Engineer: What is the target?

Analyst: A YokE-like PH domain-containing protein from Chloroflexota, possibly just one domain of it. The site spans strands, loops and a helix.

Engineer: The target sequence is MGDYNRSTKEISFEQITPDVMQSINQYIEKYNLGDILKDVSQCIISTSEKIKKGLFGGAGPKLLVQTAILTNRWLILADRVDQNAIYIRTMQLSDITVEDYEKSSFYKMIPDTGLNISGMVTDASENGTFFLPLGKDAAGDKFKEAVIRLVQEAKK

The starting nanobody, numbered sequentially, is EVQLQASGGGLVQAGGSLRLSCAASGSISSITIMAWYRQSPGKERELVAKSLGTKTDYADSVKGRFTISNDAAKNTVDLQMNSLKPEDTAVYYCNANIFRLVNGTWPIKSVWGQGTQVTVSS

Predicted complex (target, then binder):
């Protein structure tokens, strides 16, 4: 287990808190994204809590609460870091590739659970790769499988 | 911006040794996986060795002969290659996968150095 204790819970779209939804809507307006919240497939909250066994010397947030919305065409992430500001990322499923982190070349060196996501995020100037942490639990596994499936479907 | 410079390649007879060095120019995080890859003509690039702090991992074909080591003070990672064989002939590439801590996630920046030729003659 890495530096974090992670858990994932599936929620309904209506259970997304008003401040998170407001941040998402402000981002949609800022980048003129249109109706990206149409055809929602799954919503989750993932929580990552720092534990004392740090391979990385205690770097990183103590608490990360991520809200994710998966639609047929979009992945929308809202990250609350240490109970502070919310950071939004959006990406079209056709613009990304995904890899199960446990199958990645990094897993043996840095054990963890989630997805490696590579591609173009809406406000990025270039392609990039990032790790999306997910709980090693039923909701985390279901969400991971749904993202992999819908990314494949978006490229047909 | 991080740049990698690989050096130390050359021609050596079978059974000999070489030491490759990879120097990073620029700041790297404490969470960086350093690696050496190699590529022979007509083959895909393959992992040779990687390290994170004291953790190491080696391809089976080089275990016991190659040693990866890093020097945080000099910002370098070295590959000591002993008991070289003709099949070790390849272009060797240094790679860094830098895990940044941004907004509660780990963006992963992958950086590659220019290759250095290693030729092992029989």
């Amino acid at each position: 287990m890495g530096d974090y204790n992670r858990s994932t819970k599936e929620i309904s779209f209506e259970q997304i808190t008003p401040d998170v939804m407001q941040s998402i809507n402000q981002y949609i307006e800022k980048y003129n994204l249109g109706d990206i919240l149409k055809d929602v497939s799954q919503c989750i909250i993932s929580t990552s809590e720092k534990i004392k066994k740090g391979l990385f010397g205690g770097a990183g947030p103590k608490l990360l609460v991520q809200t994710a919305i998966l639609t047929n065409r979009w992945l929308i992430l809202a990250d609350r870091v240490d109970q502070n500001a919310i950071y939004i990322r959006t990406m079209q499923l056709s613009d990304i590739t995904v890899e199960d982190y446990e199958k990645s070349s990094f897993y043996k060196m840095i054990p963890d659970t989630g997805l490696n996501i590579s591609g173009m995020v809406t406000d990025a100037s270039e392609n990039g790769t990032f790790f999306l942490p997910l709980g090693k639990d039923a909701a985390g596994d279901k969400f991971k499988e749904a993202v992999i499936r819908l990314v494949q479907e978006a490229k047909k | 911006e991080v740049q990698l410079q690989a050096s130390g390649g050359g021609l050596v007879q079978a059974g000999g040794s070489l030491r490759l060095s990879c120097a990073a120019s620029g700041s790297i995080s404490s969470i960086t996986i350093m690696a050496w890859y190699r590529q022979s003509p007509g083959k895909e690039r393959e992992l040779v060795a990687k390290s994170l702090g004291t953790k190491t991992d080696y391809a089976d074909s080089v275990k016991g002969r190659f040693t990866i080591s890093n020097d945080a003070a000099k910002n370098t990672v070295d590959l000591q290659m002993n008991s070289l064989k003709p099949e070790d002939t390849a272009v060797y590439y240094c790679n860094a996968n830098i895990f940044r801590l941004v907004n509660g996630t780990w963006p992963i920046k992958s950086v590659w150095g220019q290759g250095t030729q290693v030729t092992v003659s029989s």

Analyst: All structures and binding changes here are computed, not measured. Mutated residues are the binder's, and the partners they touch are the target's.

Engineer: What about Ile31Lys + Leu101Tyr? Ile31 in CDR1 touches Phe56, and Leu101 in CDR3 meets Ala59 and Gly60.

Analyst: That is predicted to weaken binding. Tyr101 reaches Gly60, Pro61 and Val81, but Lys31 loses Phe56, perhaps because charge suits that aromatic patch poorly.

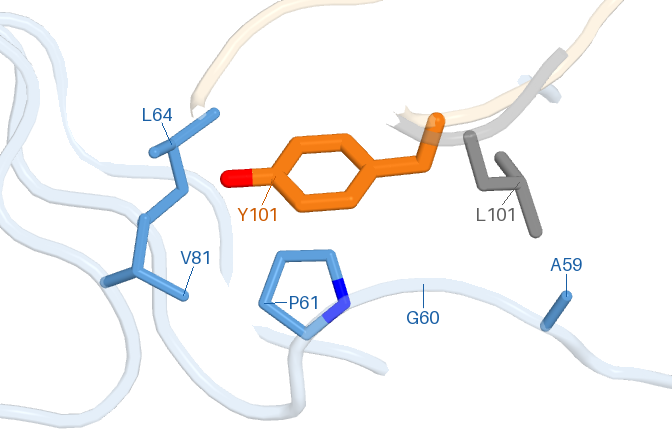
Leu101Tyr near Gly60, Pro61 and Val81, with the old side chain gray, the new orange and target residues blue. These views use one predicted model apiece and draw its polar contacts as dashes; the description keeps to bonds found in a majority of the models.

Engineer: And Asp57Leu + Asn97Leu? Asp57 in CDR2 forms a salt bridge with Lys108, while Asn97 in CDR3 touches Phe106.

Analyst: A far poorer predicted binder, with no reliable placement. Either position may need a polar side chain.

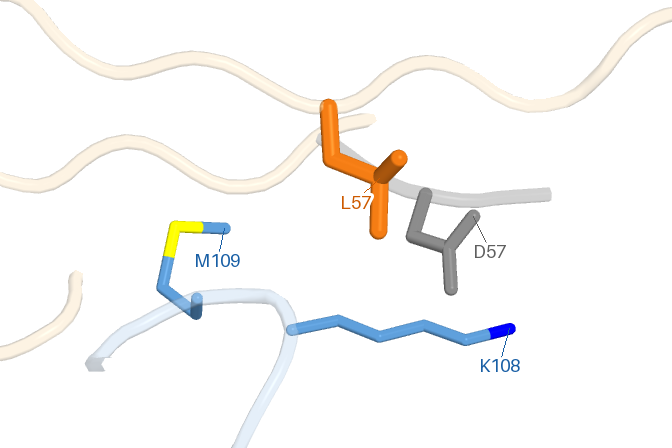
Asp57Leu beside target Lys108 and Met109.

Engineer: Asn103Tyr + Gly104Ser? In CDR3, Asn103 rests against Tyr87, and Gly104 grazes Pro61, Leu64 and Val81.

Analyst: The model finds this much less likely to bind and cannot settle its position. The turn may need glycine's small size or flexibility.

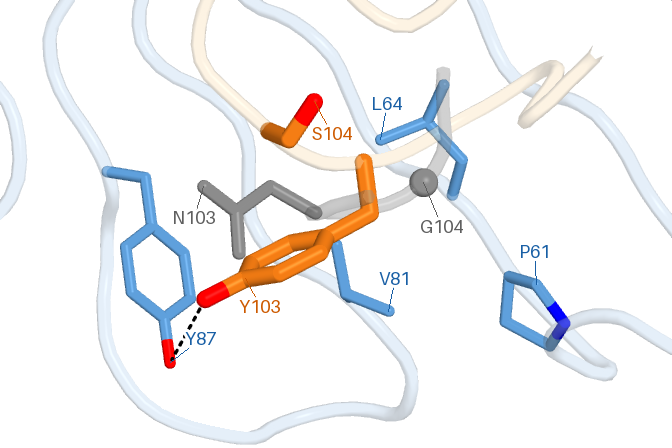
Asn103Tyr + Gly104Ser near target Pro61, Leu64, Val81 and Tyr87.

Engineer: Gly53Arg + Thr105Ala? Gly53 in CDR2 has no lasting partner, and Thr105 in CDR3 lies against Arg89.

Analyst: Predicted to strengthen binding, this becomes the current lead. Arg53 meets Leu55 and hydrogen-bonds to its backbone, while Ala105 only brushes Asp79 and Arg89. Arginine's reach plausibly adds an anchor.

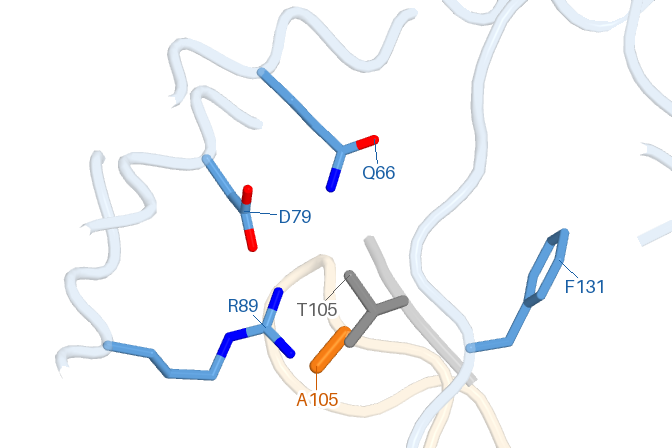
Thr105Ala near target Asp79 and Arg89.

Engineer: Ile31Val + Leu101Phe? Ile31 now touches Leu55 and Phe56, and Leu101 touches Gly60 and Pro61.

Analyst: It is a better predicted binder, and both mutations stay. Val31 retains Phe56, while Phe101 adds Leu64 and Val81, probably filling that nonpolar patch better. The earlier tyrosine came with Lys31, so the rings cannot be compared directly.

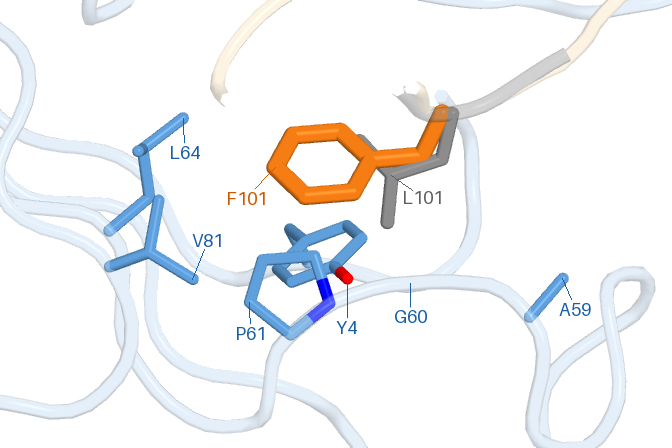
Leu101Phe among target Gly60, Pro61, Leu64 and Val81.

Engineer: Leu52Phe + Ile108Glu? Leu52 in CDR2 contacts Met109 and Ile110. Ile108 in CDR3 contacts Phe106 and Thr129, pairing backbones with the latter.

Analyst: Binding is predicted to weaken sharply, and no dependable complex emerges. Glutamate may bury a charge against target Phe106, or phenylalanine may crowd its neighbors.

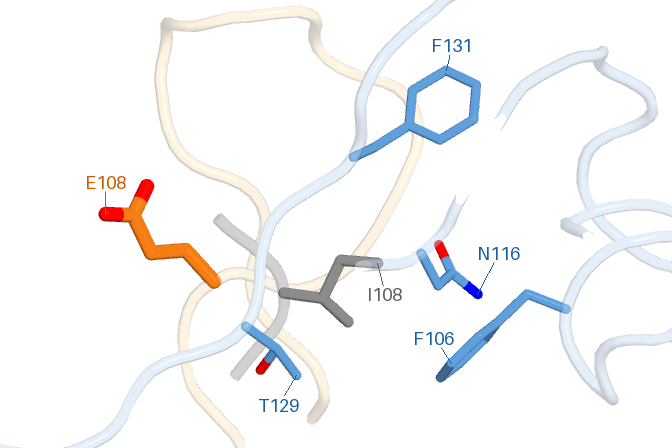
Ile108Glu near target Phe106 and Thr129.

Engineer: Val31Ile + Asp57Glu? Val31 touches Phe56, and Asp57 still bridges to Lys108.

Analyst: This variant is predicted to bind more tightly and becomes the current lead. The restored Ile31 reaches Phe56 and Ile110, while Glu57 only skims Lys108 and Met109. The salt bridge thus looks dispensable, and extra hydrophobic contact may explain the gain.

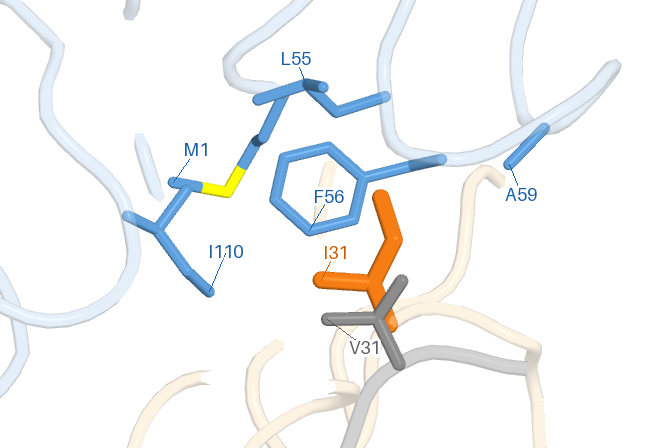
Val31Ile near target Phe56 and Ile110.

Engineer: Val102Glu + Asn103Arg, in CDR3? Val102 has no regular partner, and Asn103 touches Tyr87.

Analyst: The pair is predicted to be harmless but no help, so the current lead stands. Glu102 finds no partner and Arg103 keeps Tyr87, leaving contacts much the same.

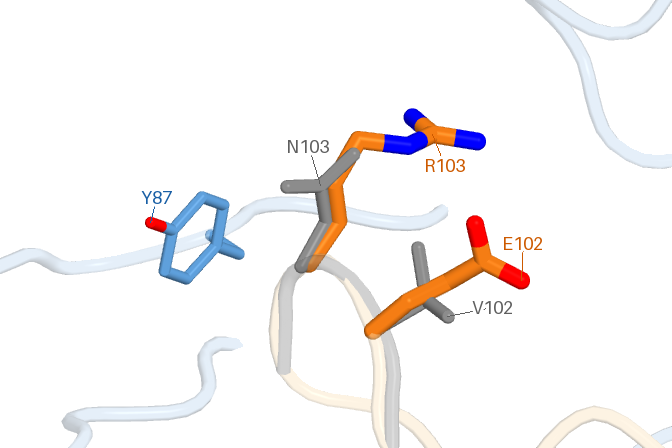
Val102Glu + Asn103Arg beside target Tyr87.

Engineer: Ile28Leu + Val102Glu + Pro107Val? Ile28 in CDR1 and Val102 lack partners, while Pro107 in CDR3 grazes Thr129 and Phe130.

Analyst: Together they are predicted to be helpful, and all carry forward. Leu28 stays unengaged and Val107 makes only light contact. Binder Glu102 and Asn103 gain backbone hydrogen bonds to Arg89, and Ala105 meets Phe130. Removing proline may let the loop resettle, though no mutation is isolated.

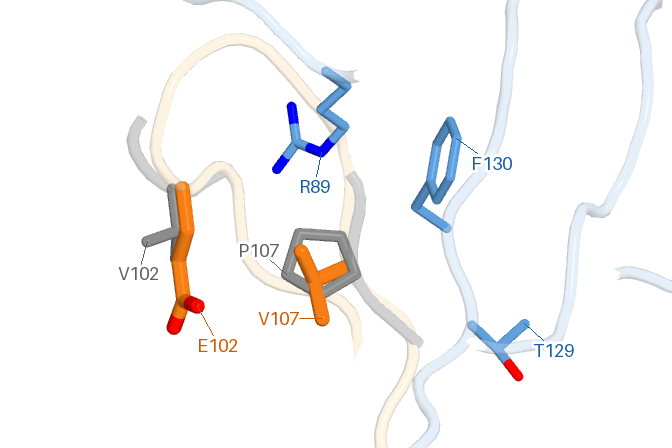
Val102Glu + Pro107Val near target Arg89, Thr129 and Phe130.

Engineer: Ser51Tyr + Arg53Gly? Ser51 in CDR2 brushes Met109, and Arg53 now leans on Phe56.

Analyst: That is predicted to be very harmful. Neither new residue holds the target, and binder Lys50 loses Met109 and its bond to Ser105's backbone. Losing arginine or adding bulk may unseat CDR2.

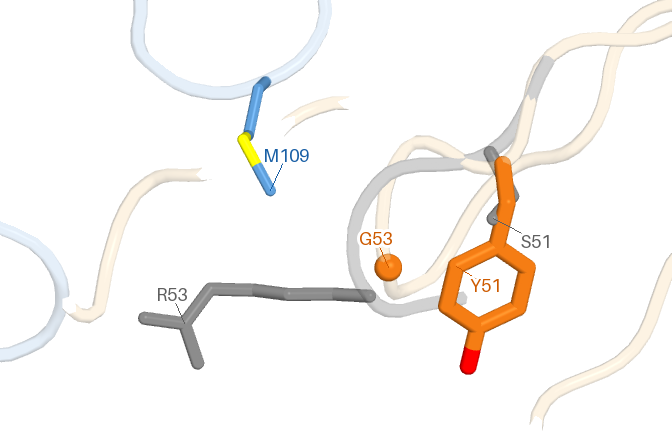
Ser51Tyr + Arg53Gly near target Met109, with the old binder overlaid on the new pose.

Engineer: Lys50Gly + Gly104Asp? Lys50 in CDR2 bonds to Ser105's backbone and touches Met109. Gly104 lightly meets several residues, including Asp79, Val81 and Tyr87.

Analyst: It is predicted to bind more weakly. Gly50 loses the bond and scarcely reaches Met109. Asp104 presses against Val81 and Tyr87, while binder Phe101 loses Leu64 and Glu102 loses Arg89. A lost anchor or a crowded turn could be responsible.

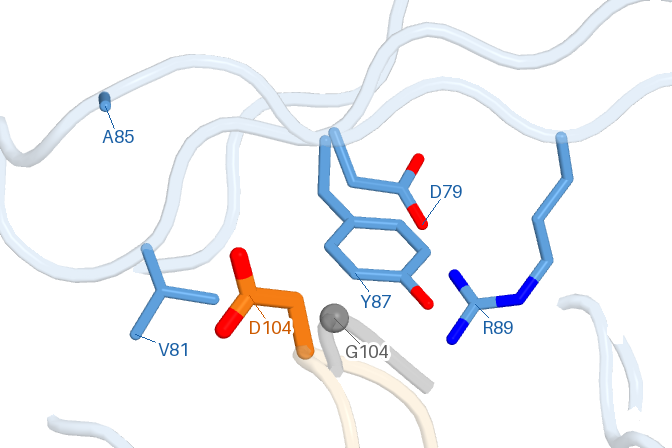
Gly104Asp near target Asp79, Val81, Tyr87 and Arg89.

Engineer: Ala105Gly + Val107Leu? Ala105 touches Phe130, while Val107 skims Arg89, Thr129 and Phe130.

Analyst: Predicted binding is essentially unchanged, and neither is kept. Leu107 takes up Phe130 as Gly105 loosens from it, probably an even trade.

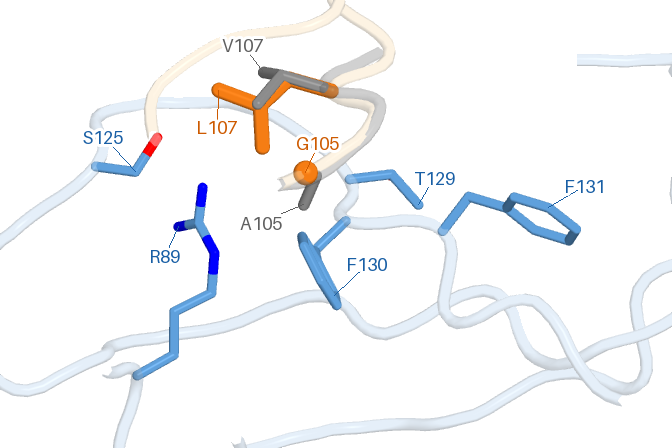
Ala105Gly + Val107Leu near target Arg89, Thr129 and Phe130.

Engineer: Arg53Ala + Thr56Asp? Arg53 contacts Phe56, and Thr56 in CDR2 grazes Met109.

Analyst: By the model, it is far less likely to bind. Ala53 meets Met109 instead, Asp56 has no partner, and binder Leu52 loses Phe56 and Ile110. This again suggests Arg53 steadies CDR2, though aspartate may contribute to the loss.

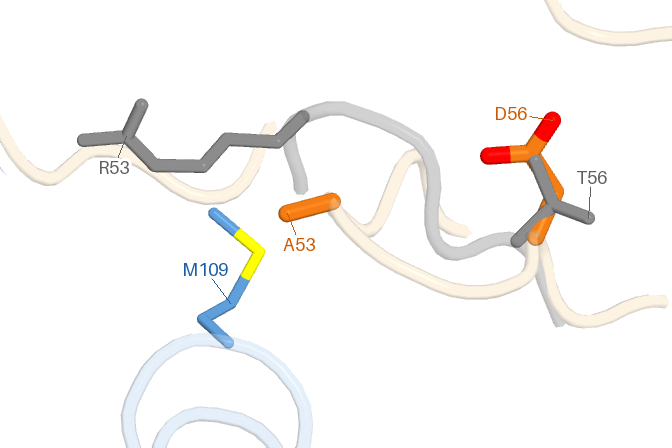
Arg53Ala + Thr56Asp near target Met109, with the old binder overlaid on the new pose.

Engineer: Ser30Phe + Phe99Trp + Trp106Gly? Ser30 in CDR1 brushes Phe56 and Ala59. In CDR3, Phe99 contacts Met1, Phe106 and Ile110, while Trp106 contacts Met1, Ala59 and Gly60 and pairs backbones with Phe131.

Analyst: This is a much poorer predicted binder, with an uncertain position. Removing Trp106's ring probably leaves a cavity, and the enlarged residues may clash.

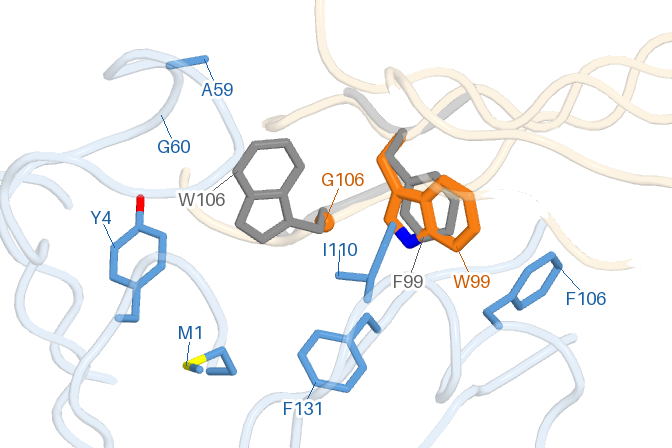
Phe99Trp + Trp106Gly near target Met1, Phe106, Ile110 and Phe131.

Engineer: Arg53Ile + Phe99Asp? Arg53 rests on Phe56, and Phe99 on Met1, Phe106 and Ile110.

Analyst: These are predicted to weaken binding greatly, leaving no trustworthy arrangement. Aspartate likely fits that greasy cluster badly, and isoleucine lacks arginine's reach.

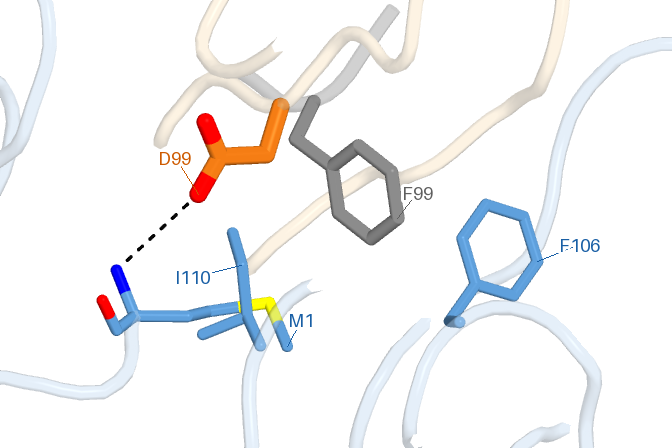
Phe99Asp near target Met1, Phe106 and Ile110.

Engineer: Which design comes out best?

Analyst: The current lead, with Ile28Leu + Gly53Arg + Asp57Glu + Leu101Phe + Val102Glu + Thr105Ala + Pro107Val. It is predicted to bind far more tightly than the start, with a confidently modelled interface.

Its sequence is EVQLQASGGGLVQAGGSLRLSCAASGSLSSITIMAWYRQSPGKERELVAKSLRTKTEYADSVKGRFTISNDAAKNTVDLQMNSLKPEDTAVYYCNANIFRFENGAWVIKSVWGQGTQVTVSS

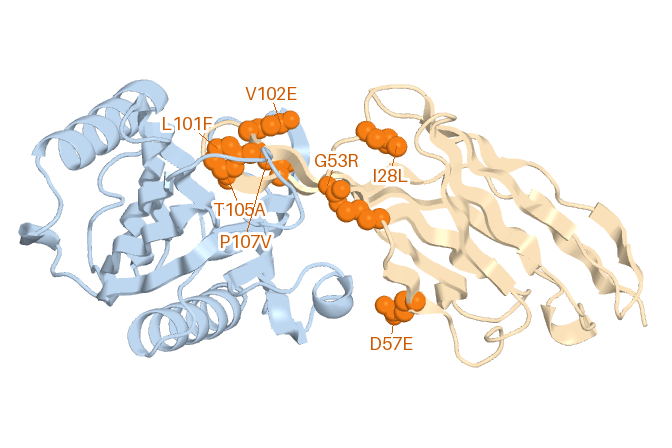
The final complex, with the target pale blue, the binder pale orange and changed side chains as orange spheres.

Engineer: What does this target want from a binder?

Analyst: The predictions favor hydrophobic binder residues Ile31, Ile33, Leu52, Phe99 and Ile108 across target Phe56, Phe106, Met109 and Ile110, plus Phe101 against Pro61, Leu64 and Val81. Binder Trp106 and Ile108 pair backbones with target Phe131 and Thr129. Long, basic side chains suit CDR2, where Lys50 and Lys55 bond to target backbone and Arg53 covers Phe56.

Although mutations were always combined, the predictions argue against charge at binder positions 31, 99 and 108, shortening Lys50, Arg53 or Trp106, and replacing Gly104.